# A strand laid beside Trp85: reading a designed minibinder one substitution at a time

The most distinctive residue of this site is a tryptophan on a strand of the target, alongside which the binder lays a strand of its own. The target is a class D beta-lactamase from a Xanthomonadales bacterium, perhaps only one domain of it; enzymes of this class break down beta-lactam antibiotics. Nothing here was measured: the structures, and every effect on binding, are a model's predictions.

Target sequence: MFRASLNDSLRISAIEQVEFLRRLADGKLPFSEGAQETVRRITIVEAAPGWILHAKTGWATHGAADGKADLGWVVGWLERDGRRWFYALNIDMPDPADAAKRLPLARRLLADIGAFGQRP

Starting binder, 67 residues: MSERRLWPAVIVTDDGDVYIVDDPVSPEEYERRRANLEDFAPGRLVRVPPDSPFGRMLAAYFARRRR

Structure prediction before any mutation:
């Protein structure tokens, strides 16, 4: 049962993470606006003329009995021209070096749907 | 396990569009792609049709959360 529901659980978690981030970005979480503003500010990982990228990465280890690679994730949003693209991404990380791929892959997905604007 | 979701991803826009990875790659394809970041694509991102059953369910879910 655990293994049969894992992919569905990852999809549900990704949708829930996006919804949480949207509420954070809107200032609608049950915390002070100052606290929410601080979290929004500390999640900025890159800013350029015309856009700001927010990200928070994570890493979940699995037990050896599961036979599963570790799970890497990154969630956040891109803000451009008053519009926002909220994202949640999970990858298998059979090697610790895969953790460095989380953010570049999120950028790639955002770029693929035109979120950064016209690509060069 | 014979089938895996390699790179589950969701992107949701301010105007309500939802993109998901629609088809996981095989474990062998994942291993080949993992070696090279330029090949390390998560599968194909597709826009969820808003008039599909899944699209309608997501729209209702997110509309309740906005209130």
């Amino acid at each position: 049962m655990f293994r049969a529901s894992l992919n569905d659980s990852l999809r549900i978690s990704a949708i829930e993470q996006v919804e949480f981030l949207r509420r954070l970005a809107d200032g609608k979480l049950p915390f002070s606006e100052g606290a929410q503003e601080t979290v929004r500010r500390i999640t900025i990982v890159e800013a350029a003329p015309g856009w700001i990228l927010h990200a928070k990465t994570g890493w979940a280890t699995h037990g050896a009995a599961d036979g599963k690679a570790d799970l890497g994730w990154v969630v956040g949003w891109l803000e451009r021209d008053g519009r926002r693209w909220f994202y949640a991404l999970n990858i298998d990380m059979p090697d610790p070096a895969d953790a460095a791929k989380r953010l570049p892959l999120a950028r790639r997905l955002l770029a693929d749907i035109g979120a950064f604007g016209q690509r060069p | 396990m014979s089938e895996r979701r390699l790179w589950p991803a969701v992107i949701v826009t301010d105007d309500g569009d939802v993109y998901i990875v629609d088809d996981p790659v095989s474990p062998e394809e994942y291993e080949r792609r993992r070696a090279n970041l330029e090949d390390f694509a998560p599968g194909r991102l597709v826009r969820v049709p808003p008039d599909s059953p899944f699209g309608r369910m997501l729209a209702a879910y997110f509309a309740r959360r906005r209130r």

The tryptophan is target Trp85. Binder Ile11 lay against it and reached target Leu109 and Ile113 on a neighboring helix. Around this center, the first binder strand paired with target residues 84 to 90, while the binder's last helix lay along a target helix containing Ile15 and Glu19. The starting design was the first current lead, and each mutant was compared with the lead of its moment.

## The first binder strand and the last helix

The first mutant carried R5Y, L58F and Y61Q. Binder Arg5, on the first strand, had rested against target Asn7, near the like charge of Arg11. On the last helix, Leu58 touched target Ile15, and Tyr61 touched Ile15 and Glu19. It was this trio whose consequences for binding are reported here: predicted binding held, and the lead stayed as it was. Tyr5 made no lasting contact, Phe58 remained on Ile15, and Gln61 kept only Glu19. Relief from the like charge near Arg11 may have offset some lost packing, though the three substitutions cannot be separated.

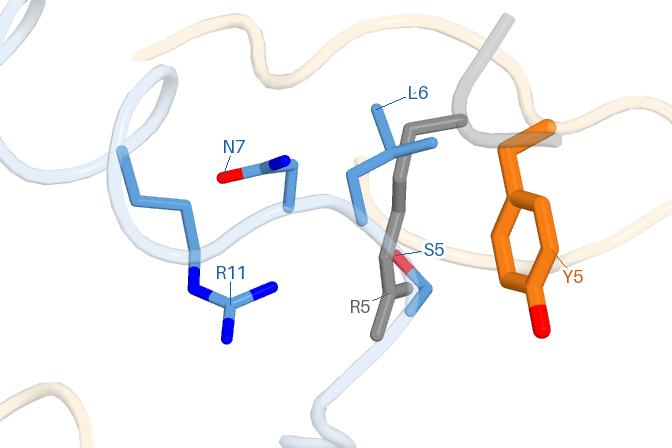
Close-up of R5Y near target Asn7 and Arg11, with the old side chain in gray, the new one in orange and target residues in blue. In every panel, a dashed line is a polar contact in that particular model; only those that persist from model to model count as bonds in the text.

The next mutant carried F62L alone. Binder Phe62, also on the last helix, had covered target Ile15 and Glu19. The F62L variant, modelled in complex with the target, was seemingly no different as a binder, so it was not carried forward. Leu62 kept Glu19 but lost Ile15. Elsewhere, binder Tyr61 gained a hydrogen bond to target Glu16, while binder Trp7 lost its contact with Ile91. These small gains and losses may simply have balanced.

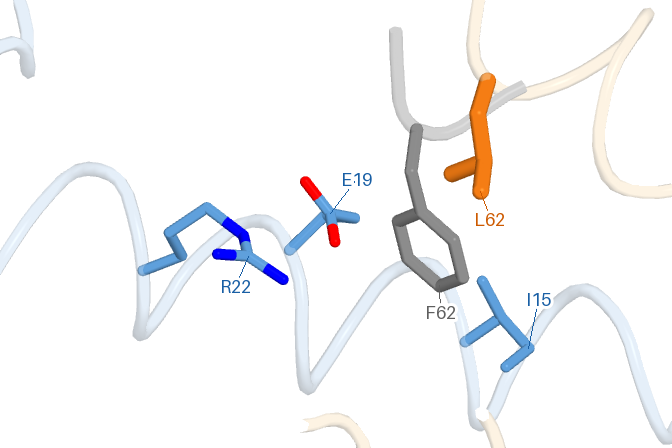
Close-up of F62L beside target Ile15, Glu19 and Arg22.

The third mutant combined M1Q, I11F and L58H. Binder Met1 had no lasting contact; Ile11 filled the space between target Trp85, Leu109, Leu110 and Ile113; Leu58 sat on Ile15. With M1Q, I11F and L58H applied, binding to the target was presumably reduced, and by a wide margin. The lead was kept. The model offered no pose it could trust, so the new contacts cannot be read. Phenylalanine may be too large for the space Ile11 filled, or histidine too polar beside Ile15; the combination does not say which.

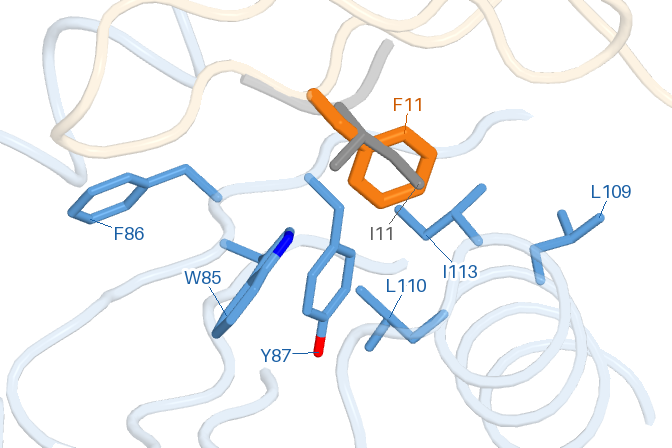
Close-up of I11F among target Trp85, Leu109, Leu110 and Ile113.

## The strand pairing and the Leu109 pocket

P8Q, V10L and L45P came together next. Binder Pro8 had touched target Leu10 and Asn90, and its backbone paired with Asn90. Val10 lay on target Ala14 and Ile15, its backbone paired with Ala88. Leu45, in a loop, touched Leu109. Predicted binding with P8Q, V10L and L45P improved plainly, and this mutant became the current lead. Both backbone pairings survived. Gln8 now lay against target Leu6, Leu10 kept its predecessor's contacts, and Pro45 reached Asp112 and Ile113 as well as Leu109. The whole pose shifted, adding a backbone pairing between binder Leu6 and target Asp92. Wider nonpolar cover around Pro45 may have helped, but no single substitution can take the credit.

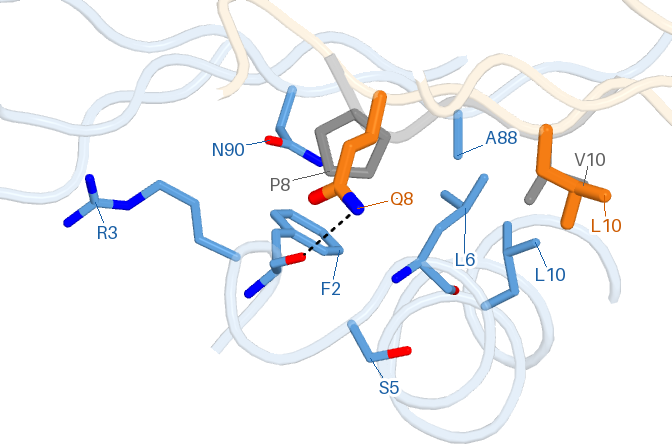
Close-up of P8Q and V10L near target Leu6, Leu10, Ala88 and Asn90.

F62L was then tried on this new lead, where binder Phe62 only grazed target Ile15, Glu19 and Arg22. It was F62L whose consequences for binding are reported here: once more, predicted binding held, and the lead did not change. Leu62 settled against Glu19. With so little contact at stake, the loss of an aromatic ring probably cost little.

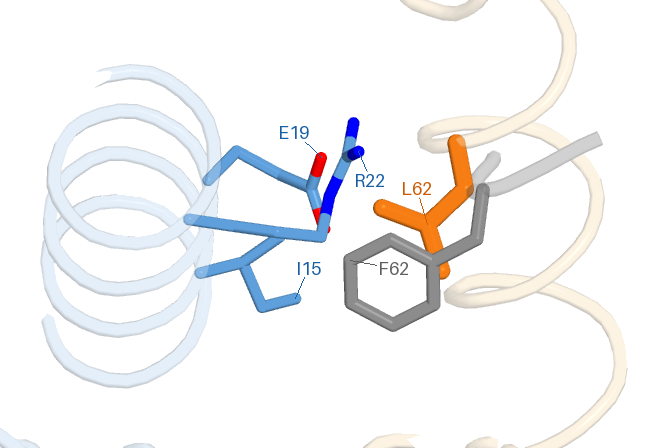
Close-up of F62L on the shifted pose, with target Ile15, Glu19 and Arg22.

The next mutant, I11V, went to the center of the site, where binder Ile11 touched target Trp85, Leu109 and Ile113. The I11V variant, modelled in complex with the target, was seemingly no different as a binder, and the lead stood. Val11 kept all three contacts. Valine is slightly smaller but equally nonpolar, which probably explains why it was tolerated.

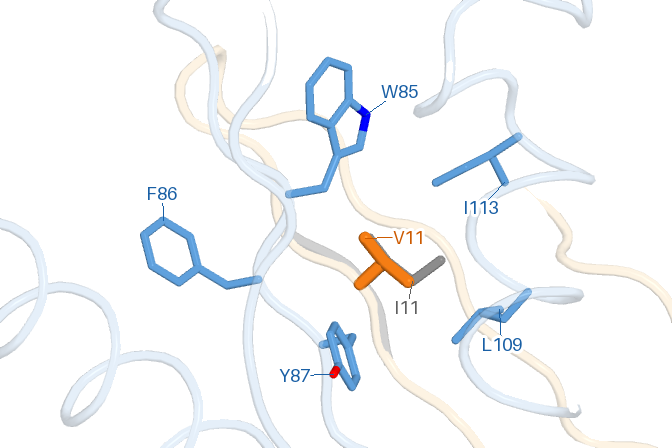
Close-up of I11V against target Trp85, Leu109 and Ile113.

The same position changed again in a mutant with I11W, F54L and L58F. Binder Ile11 had the contacts just described, Phe54 on the last helix had none that lasted, and Leu58 lay on target Ile15. With I11W, F54L and L58F applied, binding to the target was presumably reduced, so the lead was retained. Trp11 left Trp85 for Tyr87 and Leu110, while keeping Leu109 and Ile113. Leu54 still touched nothing, and Phe58 stayed on Ile15. Binder Pro45 lost Leu109, and binder Ala41 lost Leu105. The bulk of Trp11 is a plausible cause, though not an isolated one.

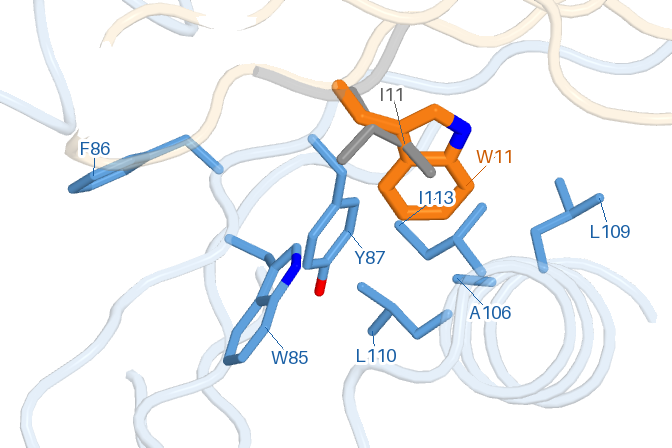
Close-up of I11W near target Trp85, Tyr87, Leu109, Leu110 and Ile113.

## The second strand and the edges of the site

I20L and R67A both fell at the margins. Binder Ile20, on the second strand, grazed target Leu6, and Arg67, at the chain's end, grazed target Lys28. Predicted binding with I20L and R67A held, leaving the lead unchanged. Neither Leu20 nor Ala67 made a lasting contact. The old side chains had contributed so little that there was probably not much to lose.

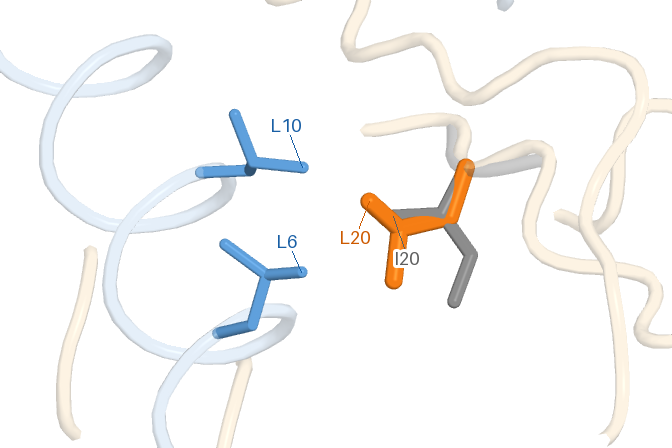
Close-up of I20L near target Leu6 and Leu10.

Y61E returned to the last helix, where binder Tyr61 now touched only target Ile15. It was Y61E whose consequences for binding are reported here: predicted binding held, and the lead remained. Glu61 still lay against Ile15. Elsewhere, two salt bridges appeared, from binder Asp14 to target Arg22 and from binder Asp22 to target Arg11. These opposite-charge pairs may have made up for the lost aromatic surface.

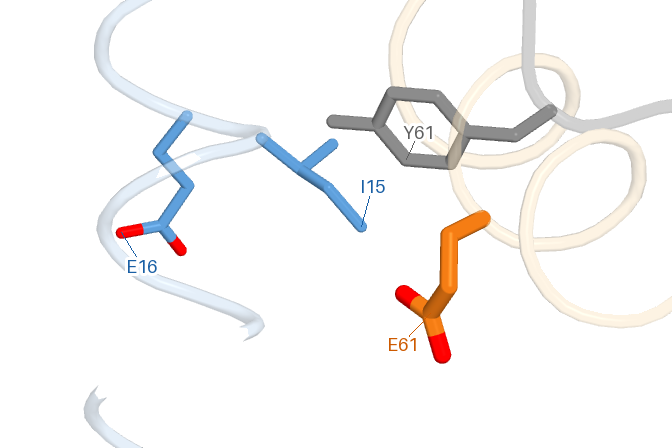
Close-up of Y61E beside target Ile15 and Glu16.

L10G, D15W and Y19M were made together. Binder Leu10 lay on target Ala14 and Ile15 and paired through its backbone with Ala88; Asp15 formed a salt bridge with target Arg83; Tyr19 touched Ile113. The L10G, D15W and Y19M variant, modelled in complex with the target, was seemingly a far weaker binder, and the lead was kept. Again there was no trustworthy pose from which to read contacts. Glycine has no side chain to cover Ala14 and Ile15, and tryptophan cannot replace the charge facing Arg83; either loss could have contributed.

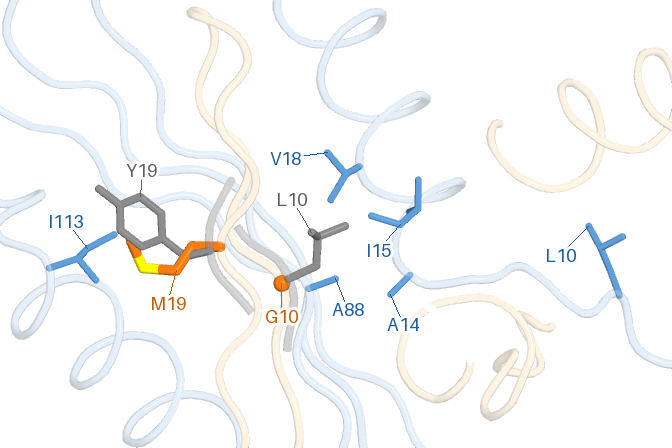
Close-up of L10G and Y19M near target Ala14, Ile15, Ala88 and Ile113.

## The middle helix and its charged surroundings

P42R altered a residue on the middle helix that had no lasting contact with the target. With P42R applied, binding to the target was presumably enhanced, a plain gain, and the mutant became the current lead. Arg42 touched nothing either. Elsewhere, binder Arg4 regained a salt bridge with target Asp92, binder Tyr30 met Pro94, and binder Leu37 met Leu105. Why a change at position 42 should bring these about is not clear from the contacts.

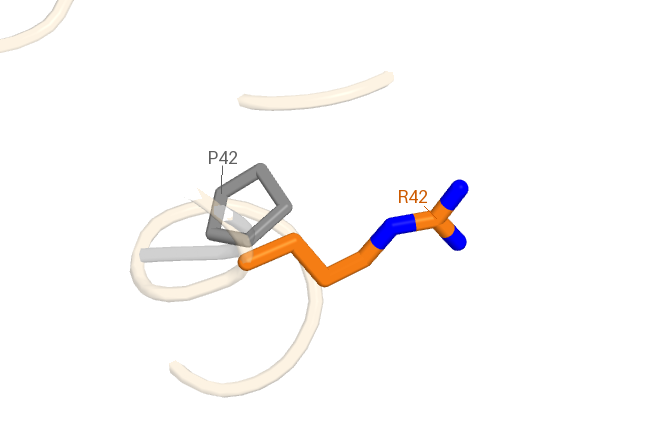
Close-up of P42R, with no target residue near enough to be drawn.

F40L and F62L followed as a pair. Binder Phe40, on the middle helix, touched target Ile91, Lys101 and Leu105; Phe62 touched Ile15, Val18 and Glu19. Predicted binding with F40L and F62L held, so the lead did not move. Leu40 kept Ile91 and Lys101, and Leu62 kept only Glu19. Binder Arg4 also lost its salt bridge with Asp92. Leucine is smaller than phenylalanine but still nonpolar, which may be enough at both positions.

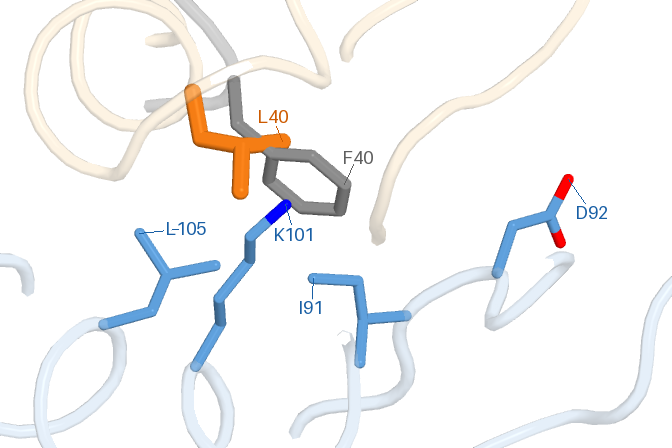
Close-up of F40L near target Ile91, Lys101 and Leu105.

R4H and R66M tested two charged residues. Binder Arg4 held its salt bridge with target Asp92, while Arg66 merely grazed Glu19. It was this pair whose consequences for binding are reported here: predicted binding held, and the lead stayed. His4 made no lasting contact, and Met66 only brushed Arg22. The salt bridge at position 4 may therefore contribute little in this pose.

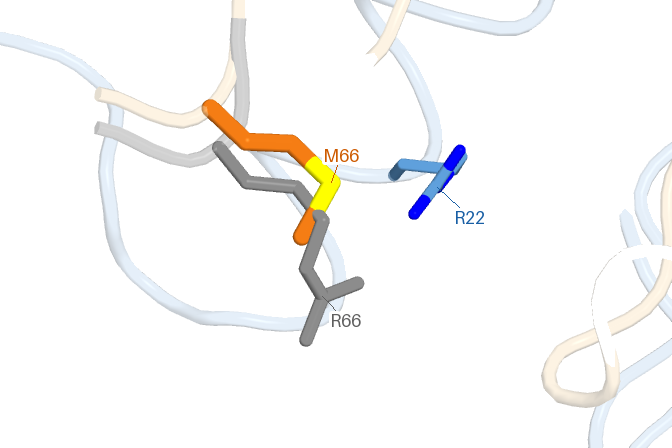
Close-up of R66M near target Arg22.

V12L, R34K and A41I spanned three segments. Binder Val12 covered target Val18 and paired through its backbone with Phe86; Arg34 touched Pro94 and formed a salt bridge with Asp98; Ala41 touched Arg108. The V12L, R34K and A41I variant, modelled in complex with the target, was seemingly no different as a binder, and was set aside. Leu12 kept its contacts and added Arg22, Lys34 kept Pro94 but lost the salt bridge, and Ile41 added Leu105. The extra nonpolar contact may have compensated for the lost charge pairing.

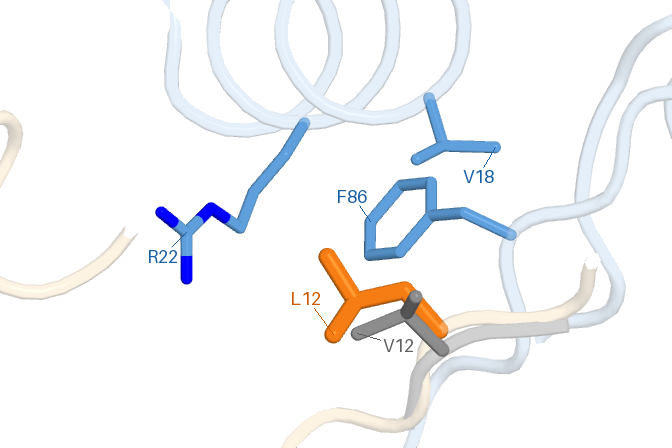
Close-up of V12L near target Val18, Arg22 and Phe86.

## The Asp8 corner and the last helix

The next mutant joined P24R to F40L and F62L. Binder Pro24, on the second strand, had no lasting contact; Phe40 and Phe62 had the contacts described for the earlier pair. With P24R, F40L and F62L applied, binding to the target was presumably enhanced, plainly so, and this became the current lead. The side chain of Arg24 formed a hydrogen bond to the backbone of target Asp8. Leu40 kept all three of its contacts, and Leu62 kept Glu19. Because F40L and F62L alone had left the same lead's prediction unchanged, the difference points to P24R, whose positive charge suits a site beside an aspartate.

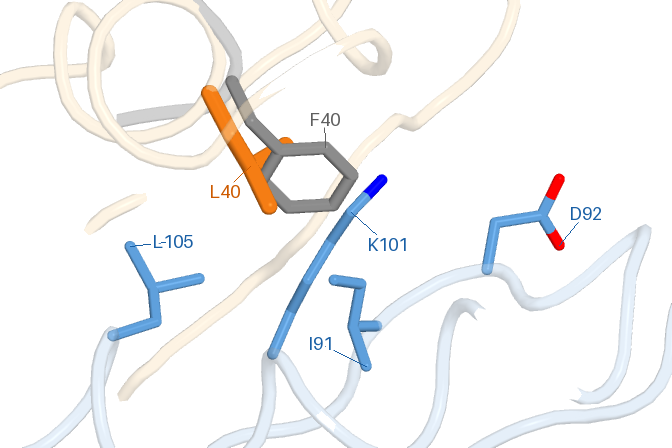
Close-up of F40L, as modelled alongside P24R, near target Ile91, Lys101 and Leu105.

F54E and Y61E changed two aromatic residues on the last helix. Binder Phe54 now touched target Leu10, and Tyr61 touched Leu6, Ile12 and Ile15. Predicted binding with F54E and Y61E improved plainly, making this the current lead. Glu54 lay against target Phe2, and Glu61 kept Ile15. Nearby, binder Arg65 formed a salt bridge with target Glu16, an opposite-charge pair that may have contributed. Y61E alone had made no difference on an earlier lead, so F54E or the combination may matter more.

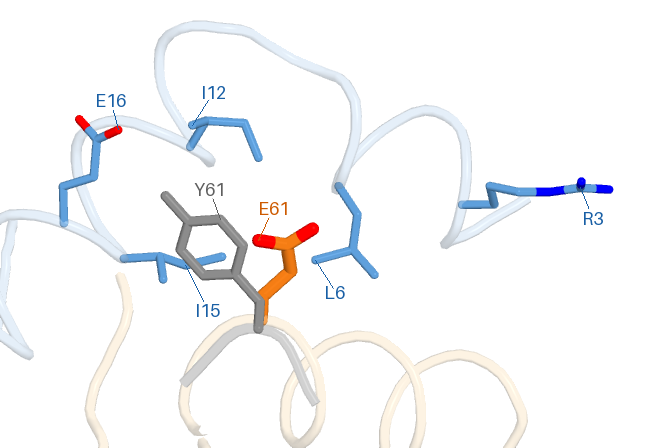
Close-up of Y61E near target Leu6, Ile12, Ile15 and Glu16.

## The Leu105 patch and the Ile15 groove

L37R and A41G altered the middle helix. Binder Leu37 covered target Pro104 and Leu105, and Ala41 touched Arg108. It was L37R and A41G whose consequences for binding are reported here: predicted binding worsened, and the lead was kept. Arg37 turned to target Asp95, forming a salt bridge, and Gly41 made a backbone hydrogen bond to Arg108. Meanwhile, binder Arg34 lost its salt bridge with Asp98. The new charge pair probably did not repay the lost nonpolar cover, though A41G may share the blame.

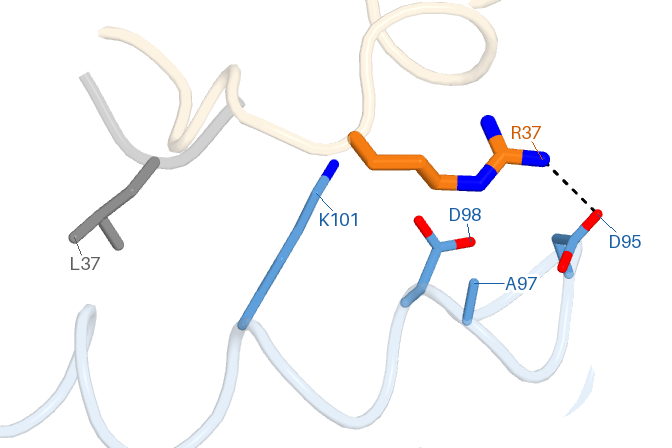
Close-up of L37R near target Asp95, Ala97 and Lys101, with the old binder laid onto the new pose.

Y30L, M57I and L58W were also combined. Binder Tyr30 hydrogen-bonded to target Asp92 and touched Pro94; Met57 lay on Leu6, and Leu58 on Ile15. The Y30L, M57I and L58W variant, modelled in complex with the target, was seemingly a weaker binder, and the lead stood. Leu30 and Ile57 made no lasting contact, while Trp58 kept Ile15 and added Arg11. Leucine cannot replace tyrosine's hydrogen bond, which may be part of the cost.

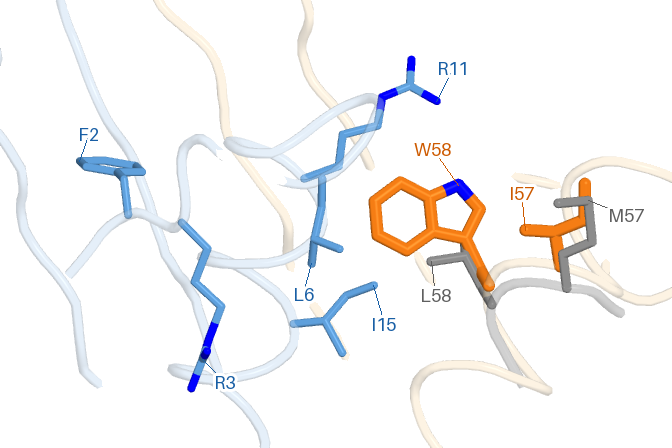
Close-up of M57I and L58W near target Leu6, Arg11 and Ile15.

## The whole interface

The best design overall was the F54E and Y61E mutant, which also carried P8Q, V10L, P24R, F40L, P42R, L45P and F62L. It was predicted to bind far better than the starting design.

Final binder: MSERRLWQALIVTDDGDVYIVDDRVSPEEYERRRANLEDLARGRPVRVPPDSPEGRMLAAELARRRR

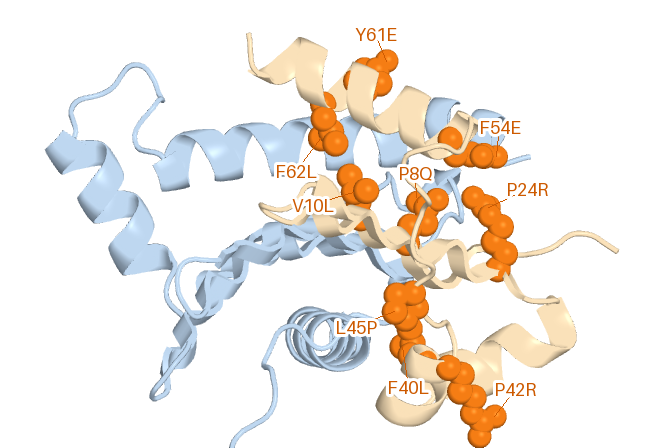
The whole final complex, with the target in pale blue, the binder in pale orange and the side chains that differ from the start as orange spheres.

## What this target wants from a binder

The predictions favor a binder strand that pairs with the target strand from Arg84 to Asp92, through binder positions 6, 8, 10, 12 and 14. Position 10 suits valine or leucine over Ala14 and Ile15. Position 11 suits isoleucine or valine beside Trp85; phenylalanine and tryptophan appeared there only in weaker mutants, always with other changes.

On the middle helix, a nonpolar residue at 37 is favored over Pro104 and Leu105, and either phenylalanine or leucine serves at 40. Proline at 45 fits the gains but was never tested alone. Arginine at 42 is favored for reasons the contacts do not reveal.

The last helix is more forgiving. Position 61 accepted tyrosine, glutamine or glutamate, and 62 accepted phenylalanine or leucine. At 58, leucine is the safest choice: phenylalanine had mixed results in combinations, while histidine and tryptophan appeared only in weaker ones.

Charge seems most useful where it meets its opposite: arginine at 24 beside Asp8, and arginine at 65 beside Glu16. Yet a salt bridge is no guarantee, since those at 4 and 34 could be lost without a predicted penalty, and the one gained by Arg37 accompanied a decline. What the predictions advise against is giving up nonpolar cover for charge, or crowding the space beside Trp85.